The target is a thioredoxin domain-containing protein from Betaproteobacteria, possibly one domain of the full protein: MPDAAITAADHAVGPDTARVTVVEYGDFECEYCRMAYGAMKILMEHYGPQVRFVYRHYPMSHWHPSAEAAAECAEAAGAQQKFWQMYRLLHEKPEGLKPDALRHYAGMLGMDLDRYDQDMSGHAHLPHIRDDMRGATRWQVRGTPSFFVNGVVQDVTFGMERLQRAIDVALAA

The starting design is a 72-residue minibinder: QERRRRFREYVLFFLNLYKNFKLTDKQKRDVKEAFRDFFRSFGVEDVDEFKRVFGFDDDDDFFFDDVFLDLR

Backbone model:
Amino acid sequence: MPDAAITAADHAVGPDTARVTVVEYGDFECEYCRMAYGAMKILMEHYGPQVRFVYRHYPMSHWHPSAEAAAECAEAAGAQQKFWQMYRLLHEKPEGLKPDALRHYAGMLGMDLDRYDQDMSGHAHLPHIRDDMRGATRWQVRGTPSFFVNGVVQDVTFGMERLQRAIDVALAA
Amino acid sequence: QERRRRFREYVLFFLNLYKNFKLTDKQKRDVKEAFRDFFRSFGVEDVDEFKRVFGFDDDDDFFFDDVFLDLR
């Protein structure tokens, strides 16, 4: 179960005591992930402490040339306790996702840029991203975004209504 | 074609949030920003053509007018 394997290495918002855990596998260059990002901000505020949100990487590098580097950038920020701030910038991507833009975002967040540069050039966080992708493969993720509510996959190919309904059902149980 | 259908359904979901949730001003801005980013990535410059191609009507004008104010 994707939510049963949540560890300290995962990035989560919301309390550990939340009755419902939502796991997303996402790609910062995916246009539908950008839409899901906007929707999740609204849904998480609506549900409040009842829902815990976990984000995992699934960079579709065959289709998205910047997606892996963006995921590495997010993890570099996470190593400096700035994951969720970088997560927002990478989805909103006001300057795009090319290397200069990614470094600019790190600067905007006040990150140690020498550490950032070492992380990116050495691919320090690629093992974490590869672990996320292996997990996604095990849970039969074939594209992004993919959502799980308490370990059950929700089809969001055609919008977020199924996800919203699944959260409501899980909260009512 | 499938890409256009996916876009339309996500747009409809955001419209539903905008119409039917009691959104704060911040939440309304978040919805509009996500929507504008989506439209910019799709290359939309003519909102009336977009509405016609994707099957939106005048009942949705309040949202599209508000979203597209900043694209000019």

The target site combines a helical face, running from E31 to H46, with a neighbouring stretch from V156 to Q164. At the start, the binder's first helix lies against target Y32, M35, A39 and F158, while its second helix meets the charged R34, K41 and E45. All structures and outcomes here are computed predictions, not experimental measurements. Each step changes the current lead, which is initially the starting design, and is compared with it.

What does S41L do in the binder's second helix?

Result: The design is expected to be a stronger binder and becomes the current lead. Serine only grazes target E31, and leucine makes no steady target contact here. Elsewhere, binder F35 gains contact with target M35, and binder F38 with target Y32. The benefit may therefore be indirect, with leucine, a good helix former, helping to seat its neighbours.

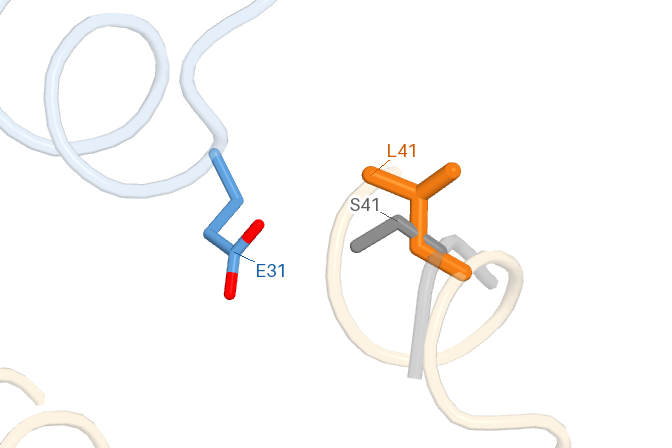
S41L is shown near target E31, with the old side chain in gray, the new one in orange and target residues in blue. Here and below, any dashes link polar atoms that lie close in one sampled model; the description keeps to bonds found in a majority of the models.

What happens with E9R, which reverses a charge in the first helix?

Result: This change is predicted to be harmful and is dropped. Glutamate rests against target F158, whereas the arginine variant has no reliably modelled placement on the target. The longer side chain may be hard to fit here, though no contacts are available to confirm that.

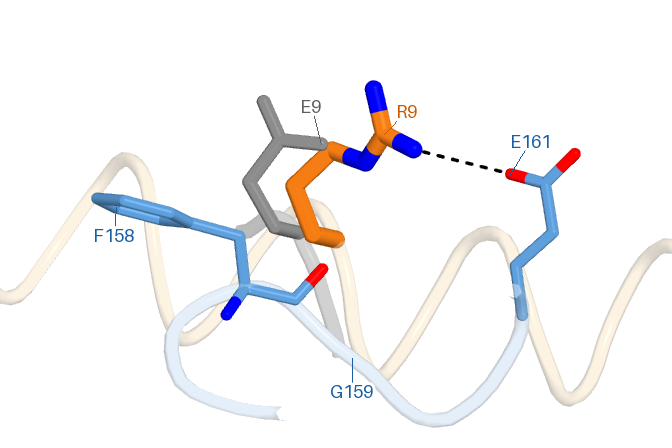
E9R is shown with target F158, G159 and E161.

How does the design respond to F64A in the fourth helix?

Result: The change is predicted to be harmless, but brings no gain and is not kept. Neither residue holds a steady contact with the target. Some contacts around target Y32 and M35 rearrange, with no apparent net effect.

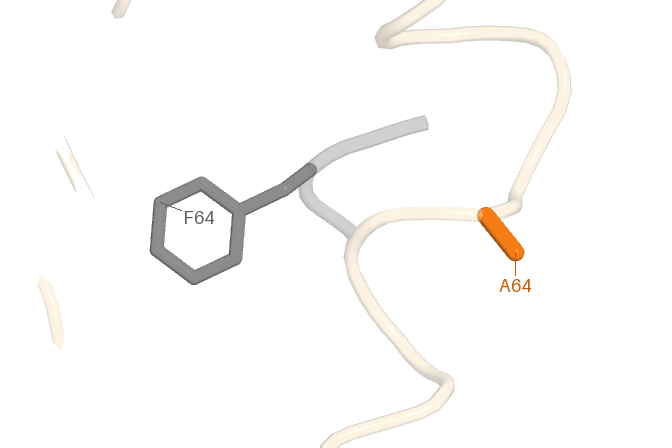
F64A is shown with the old binder laid onto the new pose and no target residue close enough to draw.

What comes of combining F7S in the first helix with D30Y in the second?

Result: The pair gives a poorer predicted binder, so the current lead stays. Binder F7 brushes target Y32, and serine makes only glancing contact with Y32 and M35. Tyrosine gives up the aspartate's salt bridge to target K41 and lies against K41, I42 and E45. Meanwhile, binder F14 and F35 lose target M35, and binder F38 loses Y32. This step alone cannot show which change is responsible.

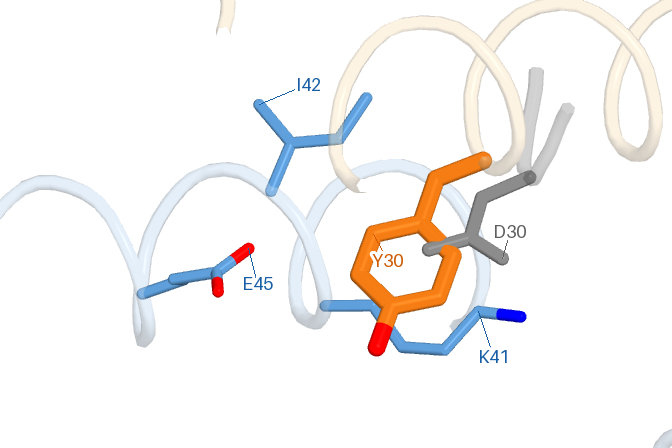
D30Y is shown with target K41, I42 and E45.

What follows when R6A shortens a side chain in the first helix?

Result: The variant is expected to be a weaker binder and is set aside. Arginine lies against target Y32, T157 and F158 and hydrogen-bonds to the T157 backbone. With alanine, no dependable binding arrangement emerges, suggesting that the long side chain helps anchor the helix.

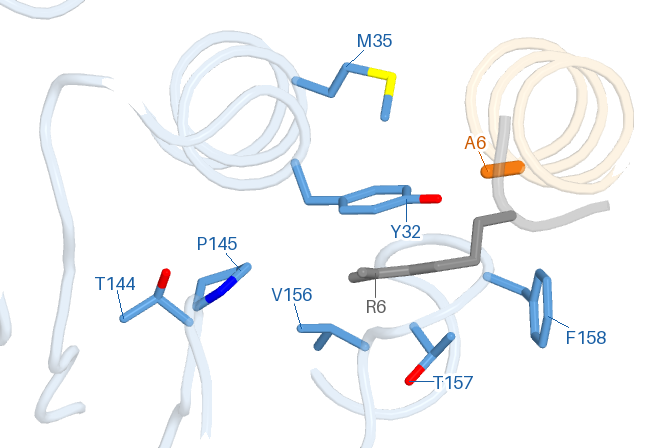
R6A is shown with target Y32, M35, T144, P145, V156, T157 and F158.

How does E9G, which removes a first-helix side chain altogether, fare?

Result: It is predicted to be helpful and is carried forward. Glutamate's contact with target F158 gives way to light touches on F158, G159 and E161. Elsewhere, binder E33 gains a backbone hydrogen bond with target R34, although it also comes near the like-charged E92. Glycine usually destabilizes a helix, but taken with E9R, this suggests that leaving room beside the target loop matters more here.

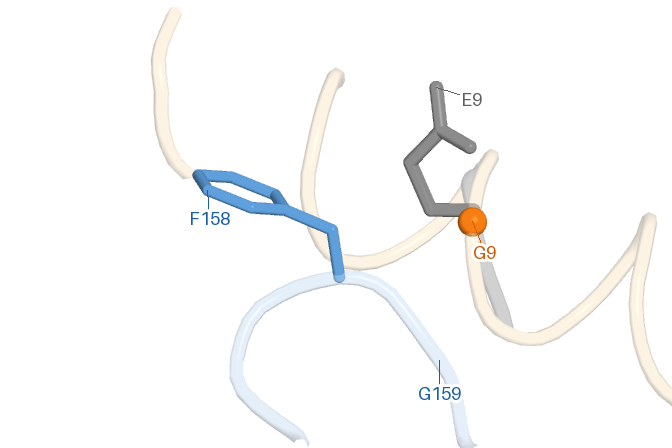
E9G is shown with target F158 and G159.

Where does R6T take the current lead?

Result: It yields a poorer predicted binder and is discarded. Threonine keeps the contact with target Y32 and a hydrogen bond to the T157 backbone, but no longer nestles against T157 and F158. Binder Y10 also loses Y32. A hydrogen bond apparently cannot replace arginine's reach across this surface.

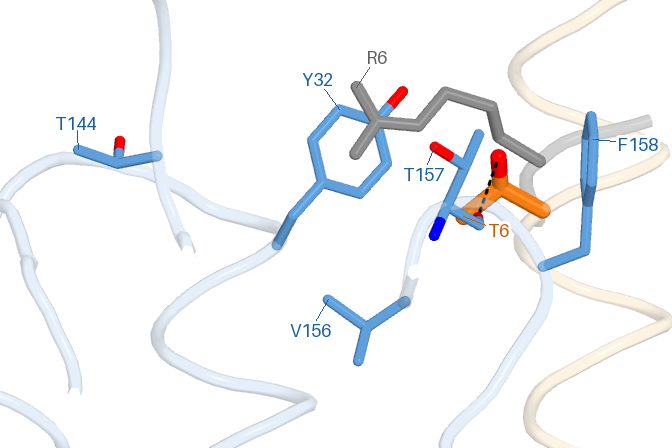
R6T is shown with target Y32, T144, V156, T157 and F158.

What is the effect of Y10F and F13H together in the first helix?

Result: The design is a better predicted binder, and both changes stay. Position 10 loses its hydrogen bond to the target V156 backbone and its contact with F158, but keeps Y32, M35, G159 and M160 and adds A36. Histidine at 13 stays against target M160 and E161, giving up A39, L43 and a backbone hydrogen bond with E161 while forming a hydrogen bond to Q164. A nonpolar ring may suit the first pocket and a polar ring the second, but neither change can be credited separately.

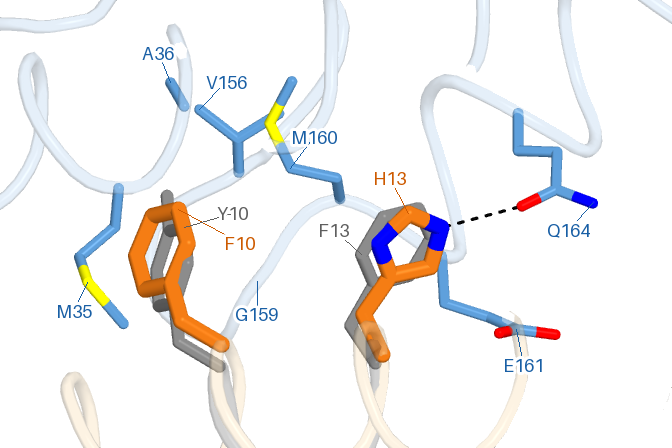
Y10F and F13H are shown with target M35, A36, V156, G159, M160, E161 and Q164.

What about F21T, in the loop after the first helix, paired with L41R in the second helix?

Result: Together they are predicted to be very harmful, and neither is kept. In the current lead, binder F21 covers target I42, L43 and H46, and binder L41 now touches target E31. The variant cannot be placed with confidence. Losing either hydrophobic side chain could be the cause, and the opposite charges of arginine and E31 do not rescue the pair.

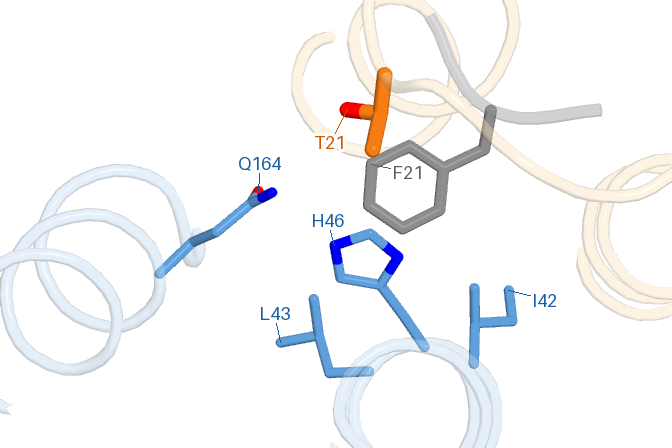
F21T is shown with target I42, L43, H46 and Q164.

How does R6A play out in the current lead, which now carries G9, F10 and H13?

Result: The design is expected to be a much weaker binder, so R6 remains. Alanine still touches target Y32 but loses T157, F158 and the hydrogen bond to the T157 backbone. Binder F14 also slips off target M35. Again, a short side chain seems unable to span Y32 and the loop.

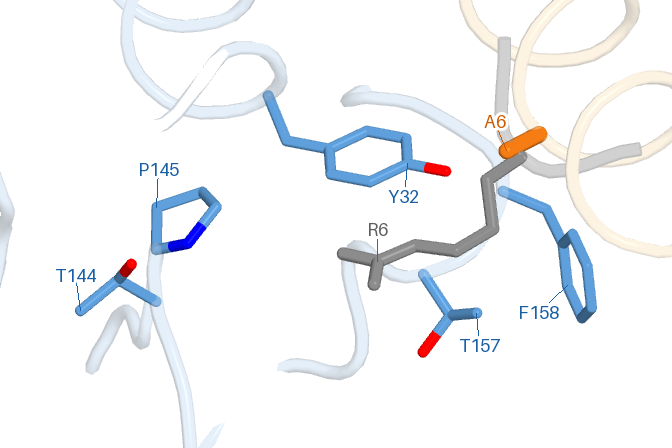
R6A is shown with target Y32, T144, P145, T157 and F158.

What does H13I bring to the first helix?

Result: A far poorer predicted binder emerges, and the change is dropped. Histidine sits against target M160 and E161 and hydrogen-bonds to Q164, while isoleucine leaves the binding arrangement uncertain. Since phenylalanine was also accommodated here, the trouble may be the swap of a flat ring for a branched side chain as much as the lost hydrogen bond.

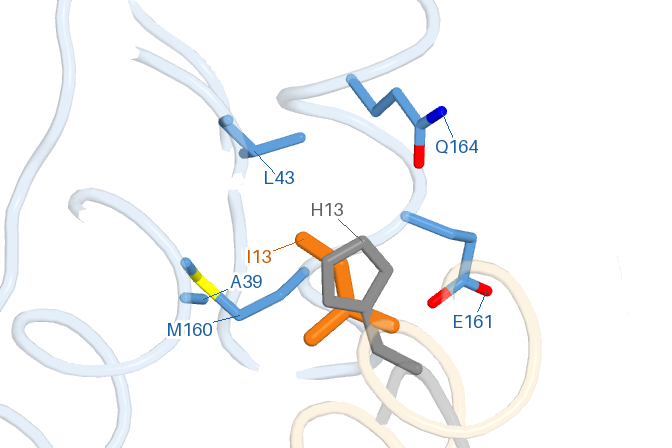
H13I is shown with target A39, L43, M160, E161 and Q164.

How does F38M in the second helix turn out?

Result: This change is predicted to be helpful and joins the current lead. Phenylalanine touches target E31 and M35, while methionine touches only M35, and binder F35 loses its own contact with that residue. The contacts do not explain the gain, though a flexible side chain may fit more comfortably than a rigid ring.

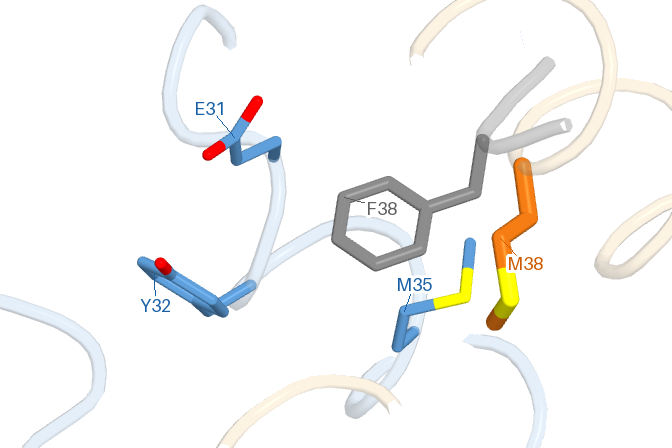
F38M is shown with target E31, Y32 and M35.

What does D30Y do on its own in the second helix?

Result: The design is expected to be a stronger binder and takes over as the current lead. The salt bridge to target K41 goes, but tyrosine lies along K41 and I42 and hydrogen-bonds to E45. Covering nonpolar surface and replacing a negative charge near E45 plausibly outweigh the loss. This casts suspicion on F7S in the earlier pair, although the rest of the binder has changed since then.

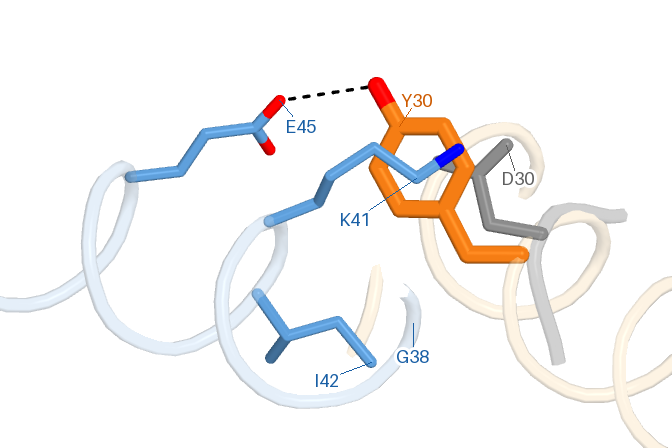
D30Y is shown with target G38, K41, I42 and E45.

What happens when F50A in the third helix accompanies D58P in a loop?

Result: The pair is predicted to be harmful and is left out. Neither position has steady target contact before or after, so the interface offers no explanation. Removing a large hydrophobic residue or stiffening the loop might disturb the binder's own fold.

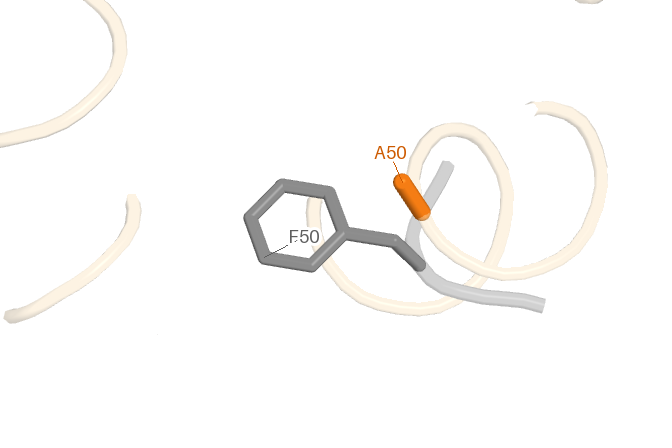
F50A is shown with no target residue close enough to draw.

And what of K26R in the second helix?

Result: It is predicted to be harmless, with no real advantage, so K26 stays. Both lysine and arginine form a salt bridge with target E45, suggesting that either positive side chain serves.

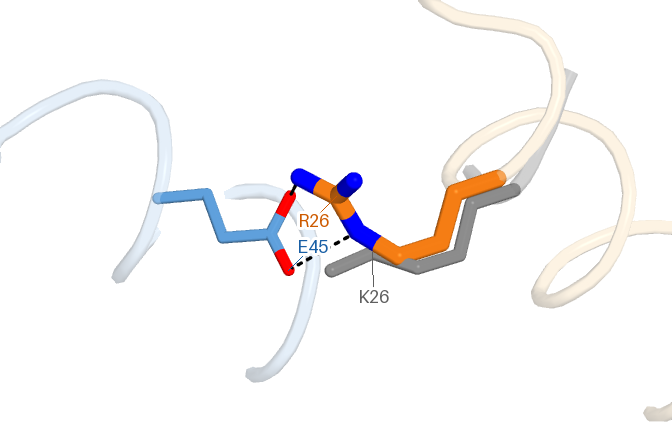
K26R is shown with target E45.

The best design overall carries E9G, Y10F, F13H, D30Y, F38M and S41L. It is a far better predicted binder than the start, and its interface is modelled with confidence: QERRRRFRGFVLHFLNLYKNFKLTDKQKRYVKEAFRDMFRLFGVEDVDEFKRVFGFDDDDDFFFDDVFLDLR

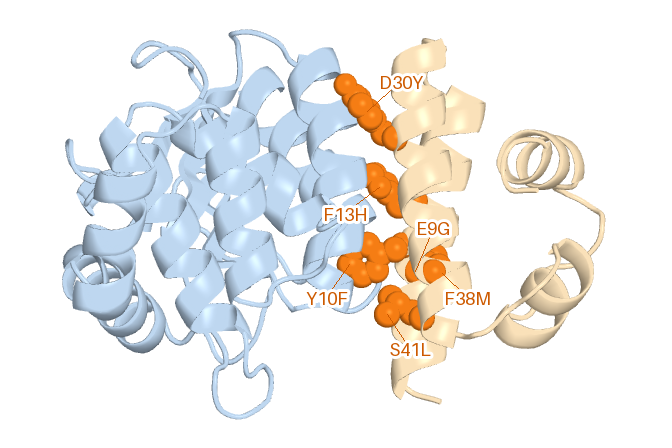
The final complex is shown with the target in pale blue, the binder in pale orange and the side chains that differ from the start as orange spheres.

For this target, the predictions favor a largely hydrophobic centre with polar partners around it. On the binder's first helix, position 6 wants arginine, reaching from target Y32 to T157 and F158, and position 9 does best with glycine among the residues tried. F10 and H13 are favored as a pair, with the first against target Y32, M35 and M160 and the second hydrogen-bonded to Q164. Binder F7, F14, L17 and F21 cover the target face from Y32 to H46, though none was tested alone.

On the second helix, the predictions favor tyrosine at 30 over target K41 and I42, methionine at 38 against target M35, and leucine at 41, probably in a supporting role. Lysine or arginine at 26 pairs with target E45, while binder R3 and D37 form salt bridges with target E31 and R34. They argue against short side chains at 6, arginine at 9 and isoleucine at 13, and counsel caution with paired changes that remove hydrophobic residues, even away from the interface.